# A nanobody against a Caldicellulosiruptor excisionase-family protein

The target is an excisionase-family DNA binding domain protein from Caldicellulosiruptor.

Target sequence: MEKEVLNFEEAAEFLEISTKTLNQILKDEDMPARKIGREWRFSKHALLDWLGRGSSKDYFKNQTISRFEETRKGKTENLISHAKEILDTISREKSITIEDRKFDFPDNVEMEVKIKKRSDSIKFELEFEWQTDEKGEIESEE

Starting nanobody, numbered sequentially along the chain: QVQLVESGGGLVQAEGSLRLSCLVSGDFDSFLLIGWYRQAPGKQREFVARIVKYLAIKYADSVRGRFTISKDNSKKTLYLQMGSLQPEDTAVYYCRLIVKDDYWGQGTQVTVSS

Here is the predicted structure of the unmutated complex.
């Protein structure tokens, strides 16, 4: 039950860095902050998101145009088996189909593996991402 | 006192690969941010890749899909695996560590020839 809006010195203390370092980060990084007059204000929630507890900052750079999803609940072993089937299909077909929409995988993709730990939950994420042209087609690497 | 020593730079042909290493002398397990930055001649230093406190990874758009950042806590070493290198990747690459204070290494030169 702590203060949600921090000033400059409180933000440095919250982040466990020097005020000199915070000033440098504000110049070098896209840290969420608002300057009101000559005073900095920081949202504690936004700072935690920026640190990797949530990805709201990165989300604003790449707005979601369309969303196609599948959600399952069940026993862990069955869900792992289903995930393996999805990966096998991608490897074999070089594509994935969700909600009757087919998406081709390029020869090269970025893969991220993330664990997000919260007080009452843990999230495991496996993500693949690649660039497309302005029509949503896979960009040529040649 | 924290010191960062980069290594692994050099001359490589286009489409080649390099792996950069950054050895950290000091506390490696507790950081706000650790990452790679680069500076090409006549340009400002730019972000390449970083890992933050809760282990989220971010890449610059220009290197996404070609570069991979990782770390080995037992060796106190940060890595940058660079693939599909292009002449535009030519720069001095710097390791950065933020704990309480902001630390930079001296840099390692990467030169990509056509």
């Amino acid at each position: 039950m702590e203060k949600e809006v921090l000033n400059f010195e409180e933000a440095a203390e919250f982040l466990e860095i020097s005020t000199k370092t915070l000033n440098q980060i504000l110049k070098d990084e896209d840290m969420p902050a608002r300057k009101i007059g000559r005073e900095w204000r920081f949202s504690k929630h936004a700072l935690l998101d920026w640190l990797g507890r949530g990805s709201s900052k990165d989300y604003f750079k790449n707005q979601t145009i369309s969303r196609f999803e599948e959600t399952r609940k069940g026993k862990t072993e069955n869900l792992i088996s289903h995930a393996k089937e999805i990966l096998d299909t991608i490897s074999r077909e070089k594509s994935i189909t969700i909600e009757d929409r087919k998406f081709d995988f390029p020869d090269n993709v970025e893969m991220e593996v993330k664990i997000k730990k919260r007080s009452d939950s843990i999230k495991f994420e496996l993500e693949f991402e690649w660039q497309t042209d302005e029509k949503g087609e896979i960009e040529s690497e040649e | 006192q924290v010191q960062l020593v980069e290594s692994g730079g050099g001359l490589v042909q286009a489409e080649g690969s390099l792996r950069l290493s950054c050895l950290v002398s000091g506390d490696f397990d507790s950081f706000l941010l650790i990452g790679w930055y680069r500076q090409a001649p006549g340009k400002q230093r730019e972000f390449v890749a970083r890992i933050v406190k809760y282990l989220a990874i971010k890449y610059a758009d220009s290197v996404r899909g070609r570069f991979t950042i990782s770390k080995d806590n037992s060796k106190k070493t940060l890595y940058l695996q660079m693939g599909s290198l292009q002449p535009e990747d030519t720069a001095v690459y710097y390791c950065r560590l933020i704990v309480k204070d902001d630390y930079w290494g001296q840099g390692t030169q990467v030169t990509v020839s056509s």

All structures and binding effects described here are computed, and none has been measured.

## CDR2 and CDR3 near target L51 and S18

The first mutant combines R50F in the binder's CDR2 with V99F in CDR3. R50 only grazes target W50, and V99 sits at the edge of target E16 and I17. In this variant, the binder's predicted hold on the target is weaker. No reliable pose emerges. Two bulky rings may be hard to accommodate, or the lost charge may matter, but the replacements cannot be judged separately.

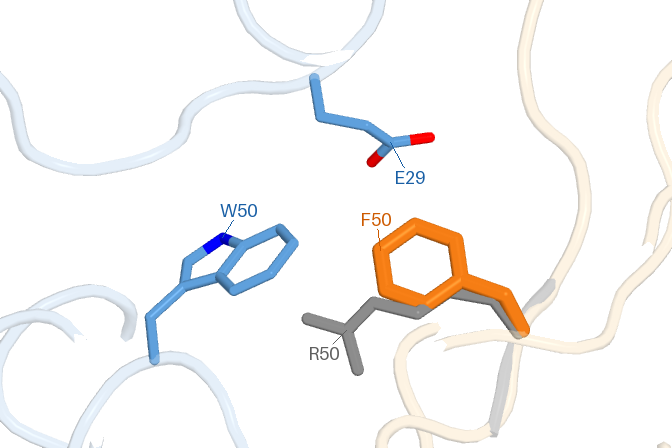
R50F overlaid on the earlier pose near target E29 and W50, with the old side chain gray, the new one orange and target residues blue. Throughout, dashed lines are the polar contacts of just the one model drawn; some don't hold up in repeat predictions, and the text doesn't count them.

The next mutant pairs Y54F with I98L. Binder Y54 lies against target L51, G52 and R53 and makes a backbone-to-backbone hydrogen bond with L51, while I98 rests on the helical target residues T21 and I25. Together, the replacements yield a looser predicted binder, with no dependable placement. Both look conservative, one removing a hydroxyl and the other moving a branch, and either could be responsible.

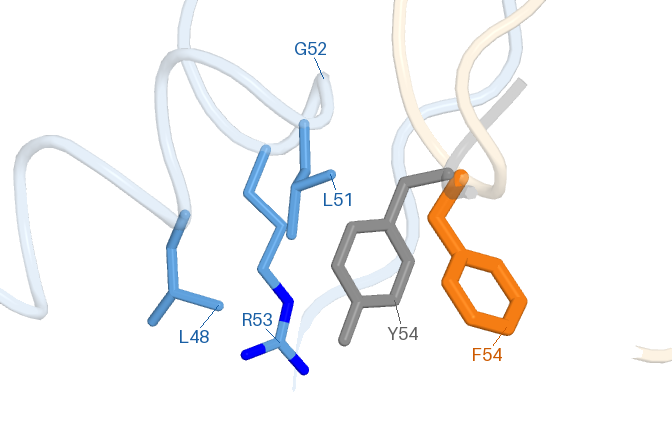
Y54F overlaid on the earlier pose beside target L48, L51, G52 and R53.

Y54F is then combined with V99R, which puts a long, positive side chain where valine skims target E16 and I17. This mutant is modelled to bind less tightly than the incumbent, still the starting design. Its pose is uncertain, so there is no evidence that the arginine reaches E16, and the shared Y54F leaves the cause open.

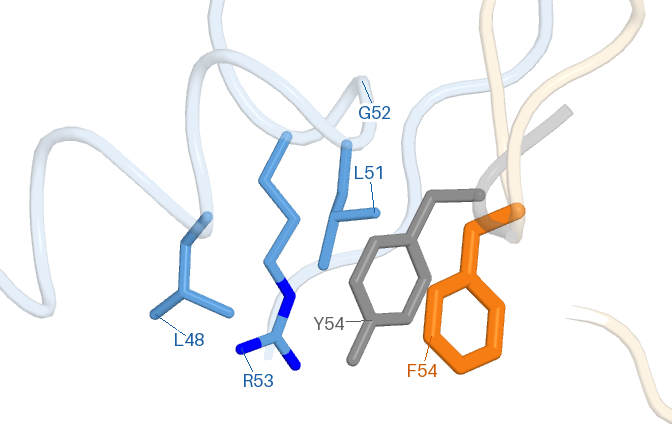
Y54F, from the mutant that also carries V99R, overlaid on the earlier pose near target L51, G52 and R53.

D101G removes the CDR3 side chain at a position that hydrogen-bonds to target S18. The mutant is expected to show weaker binding than the incumbent. It cannot be placed with confidence. Glycine has no side-chain acceptor and makes a loop more flexible, and both effects could loosen this contact.

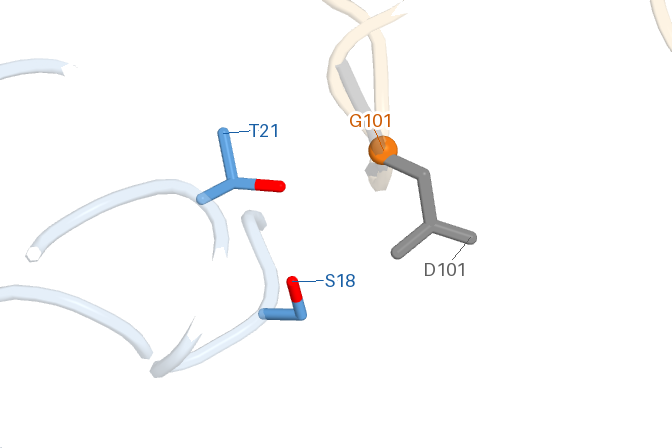
D101G overlaid on the earlier pose next to target S18 and T21.

## CDR2 and the edges of CDR3

V99I adds one carbon to the binder valine that brushes target E16 and I17. The predicted hold on the target is essentially unchanged, and the incumbent stays. The pose shifts, but isoleucine makes the same marginal contacts, suggesting that a little extra hydrophobic bulk finds nothing to fill here.

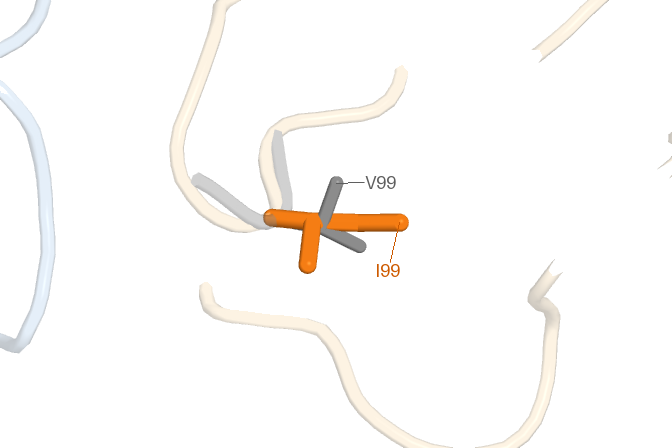
V99I with the old binder overlaid on the new pose, and no target residue near enough to draw.

Y59F removes the hydroxyl from a CDR2 residue that has no consistent contact with the target. It yields a binder predicted to be about equivalent to the incumbent, and is not kept. Although the pose moves, phenylalanine also stays clear of the target, so this hydroxyl appears to contribute little.

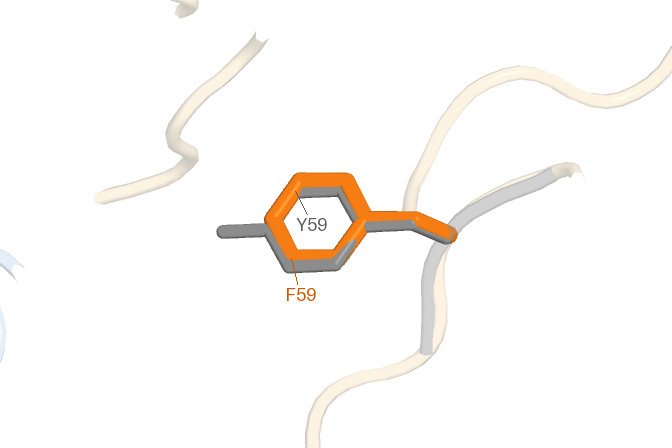
Y59F with the old binder overlaid on the new pose, and no target residue within drawing range.

Y54F now appears alone, removing only the hydroxyl from the binder ring that lies along target L51, G52 and R53. The mutant is computed to bind less tightly than the incumbent, again without a trustworthy pose. This replacement could therefore account for both earlier Y54F results, leaving I98L and V99R unjudged. The contacts do not explain the loss, since the hydrogen bond to L51 uses backbone atoms that phenylalanine retains.

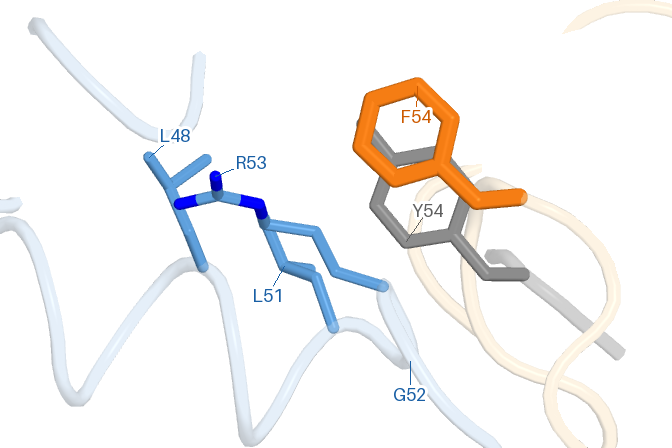
Y54F beside target L48, L51, G52 and R53.

L55D exchanges a hydrophobic CDR2 side chain, which has no steady target contact, for a short acidic one. The mutant is expected to bind more strongly and becomes the incumbent. D55 itself only grazes target L51, but the pose shifts. Binder R50 gains salt bridges to target E29 and D30, and binder V52 now presses against target W50. The benefit is probably indirect, arising from how CDR2 seats against the target.

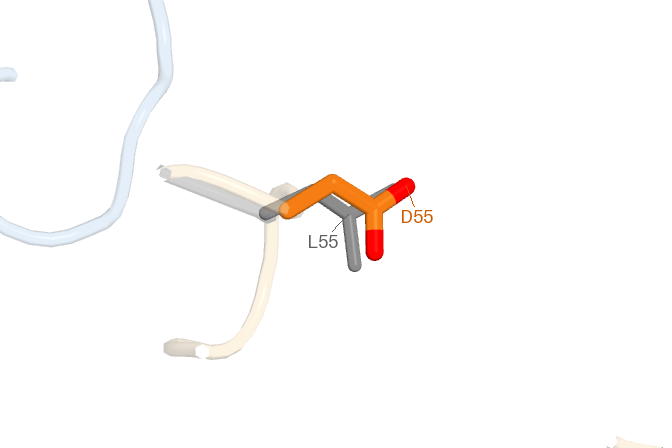
L55D with the old binder overlaid on the new pose, and no target residue close enough to show.

D102Q, made on this new background, lengthens and neutralizes a CDR3 residue that lightly touches target T21 and Q24. The binder's modelled hold is weaker, so D102 stays. Glutamine makes fuller contact with Q24, and the pose shifts again. The contacts offer no clear reason for the loss, though the added contact may come at the cost of a better overall seating.

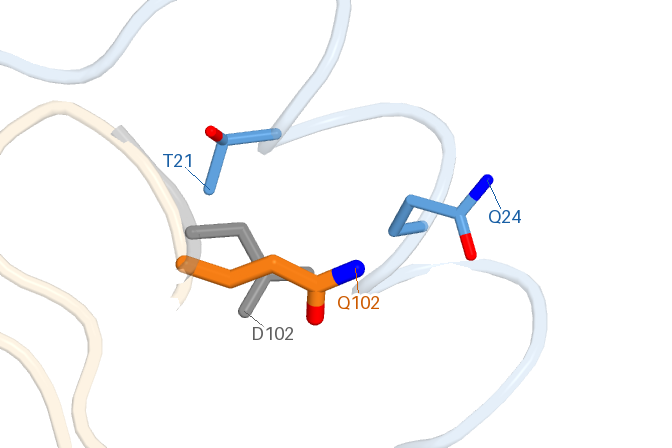
D102Q near target T21 and Q24.

The following mutant carries V52L and K100R. Binder V52 sits against target W50 and L51. Binder K100 leans on target I17, and its backbone hydrogen-bonds to the backbone of S18 and to T21. The pair yields a tighter predicted binder, and both replacements join L55D in the incumbent. L52 keeps the same hydrophobic partners, while R100 preserves the lysine's interactions and adds packing against S18. Either larger side chain might fill the interface better, and neither can take the credit alone.

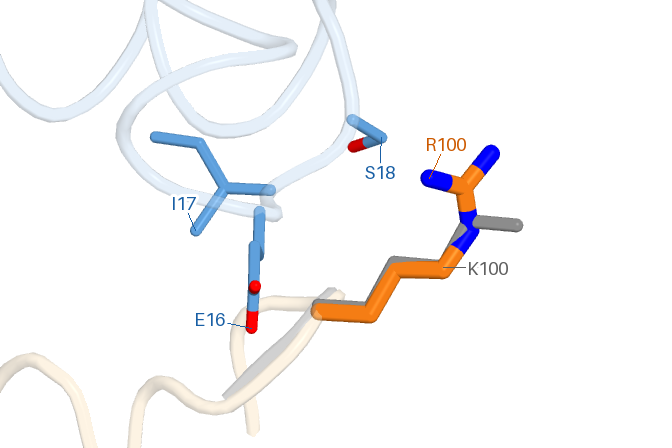
K100R with the old binder overlaid on the new pose, beside target E16, I17 and S18.

## The acidic patch and the contacts around it

R96S shortens the CDR3 arginine that forms salt bridges with target D28 and E29. This mutant is predicted to bind far less tightly than the incumbent, and no credible pose remains. Serine has neither the reach nor the charge to engage these carboxylates, which suggests that the salt bridges are a main anchor.

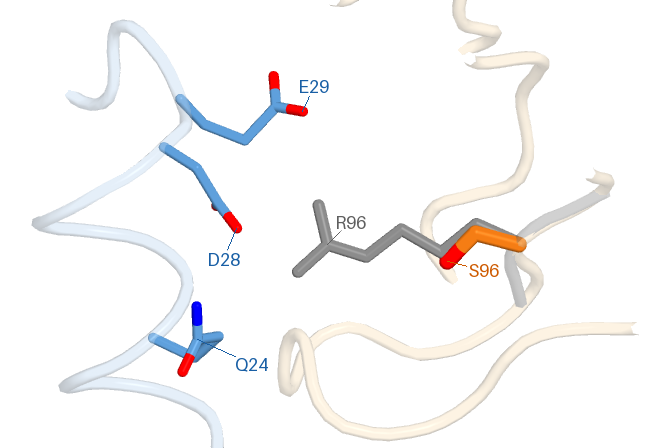
R96S overlaid on the earlier pose near target Q24, D28 and E29.

L52I moves the branch point of the binder side chain that meets target W50 and L51. The mutant is expected to show much weaker binding than the incumbent. Its placement is unreliable, even though size and hydrophobicity are preserved. Valine also branches near the backbone and supports a pose in earlier designs, so branching alone is an unlikely cause. Isoleucine's extra carbon may instead fall where there is little room.

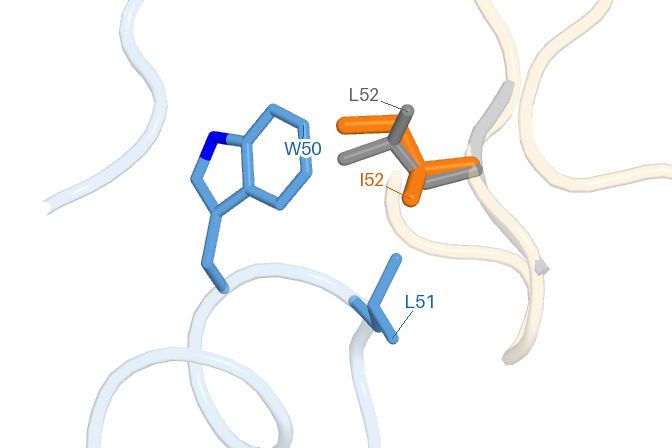
L52I overlaid on the earlier pose against target W50 and L51.

D101S puts a small hydroxyl side chain at the binder position that hydrogen-bonds to target S18. The computed hold on the target is much weaker, with no convincing pose. Serine can form hydrogen bonds, but it is shorter than aspartate and uncharged. Taken with D101G, this suggests that the site needs the carboxylate's reach or charge.

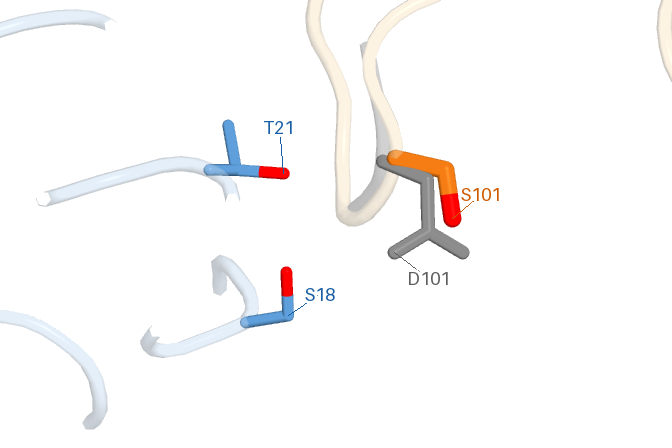
D101S overlaid on the earlier pose next to target S18 and T21.

L33G and R96F come together. Binder L33, in CDR1, rests against target E29, and R96 pairs with both D28 and E29. The combination yields a far looser predicted binder that cannot be positioned reliably. Glycine gives up the packing, and phenylalanine cannot form salt bridges. Given R96S, losing the arginine could be sufficient, so the cost of L33G is unknown.

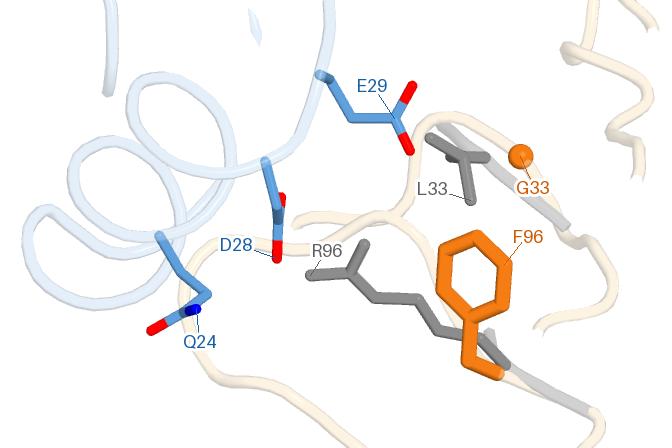
R96F and L33G overlaid on the earlier pose near target Q24, D28 and E29.

R50K changes the CDR2 arginine that forms salt bridges with target E29 and D30 to the other long, basic residue. The mutant is modelled to bind more tightly and takes over as the incumbent. Lysine keeps both salt bridges. Binder Y37, in the framework, gains packing against E29, while binder K58 loses its packing against D30. The smaller charged tip may let E29 settle closer to Y37 without giving up the charge pairing.

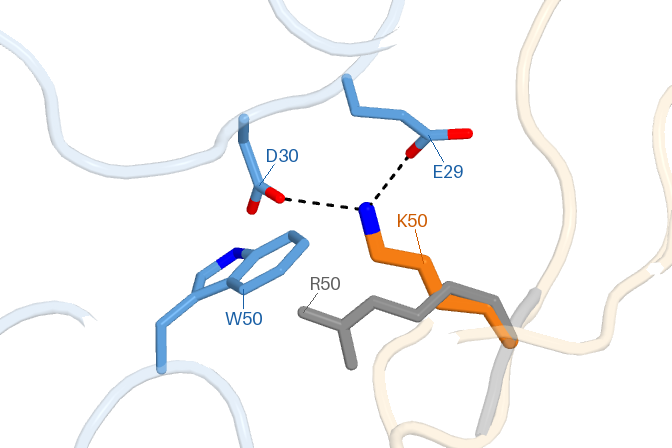
R50K with the old binder overlaid on the new pose, near target E29, D30 and W50.

R96H with D101G alters two CDR3 contacts, the salt bridges to target D28 and E29 and the hydrogen bond to target S18. The mutant is expected to show far weaker binding than the incumbent, and its pose is unresolved. Histidine is shorter than arginine and mostly neutral, so it is probably a poor partner for the acids. D101G is already unfavorable alone, however, and the loss cannot be divided between them.

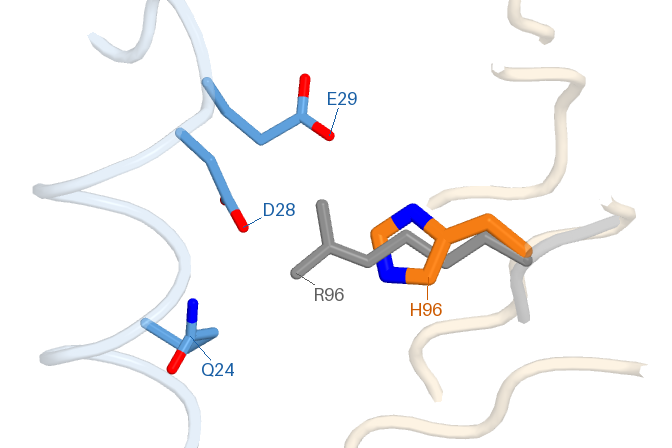
R96H overlaid on the earlier pose near target Q24, D28 and E29.

## What the target wants from a binder

The best design overall carries R50K, V52L, L55D and K100R. It is predicted to bind far better than the starting nanobody, with moderate confidence in the modelled interface.

Final sequence: QVQLVESGGGLVQAEGSLRLSCLVSGDFDSFLLIGWYRQAPGKQREFVAKILKYDAIKYADSVRGRFTISKDNSKKTLYLQMGSLQPEDTAVYYCRLIVRDDYWGQGTQVTVSS

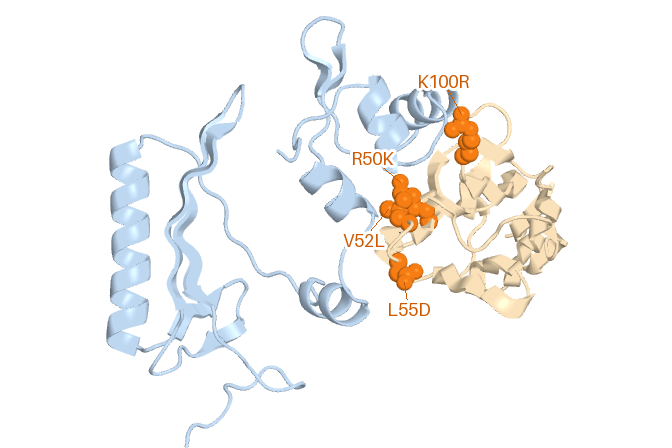
The final complex, with the target pale blue, the binder pale orange and the side chains that differ from the start as orange spheres.

The predictions favor long, positive side chains facing the target's acidic D28, E29 and D30. Binder R96 pairs with D28 and E29, K50 with E29 and D30, and K58 with D30. Binder L33 and Y37 flank E29, with Y37 also supplying a hydrogen bond. Lysine is preferred to arginine at position 50, and every mutant lacking R96 fares much worse.

The target's hydrophobic surface is best met in these models by closely fitting side chains: binder L32 on L15, I17 and L51, binder L52 on W50 and L51, and binder I98 on T21 and I25. Tyrosine is favored at binder position 54, along target L51 to R53, and aspartate at 55 seems to help through the pose. Around target S18, the favored arrangement is binder R100 with its backbone hydrogen bonds and D101 with its carboxylate.

The predictions argue against removing the charge at binder position 96, glycine or serine at 101, isoleucine at 52, phenylalanine at 54 and glutamine at 102. Small changes at the peripheral binder positions 59 and 99 make little difference, whereas equally small ones at 52 and 54 are predicted to weaken binding.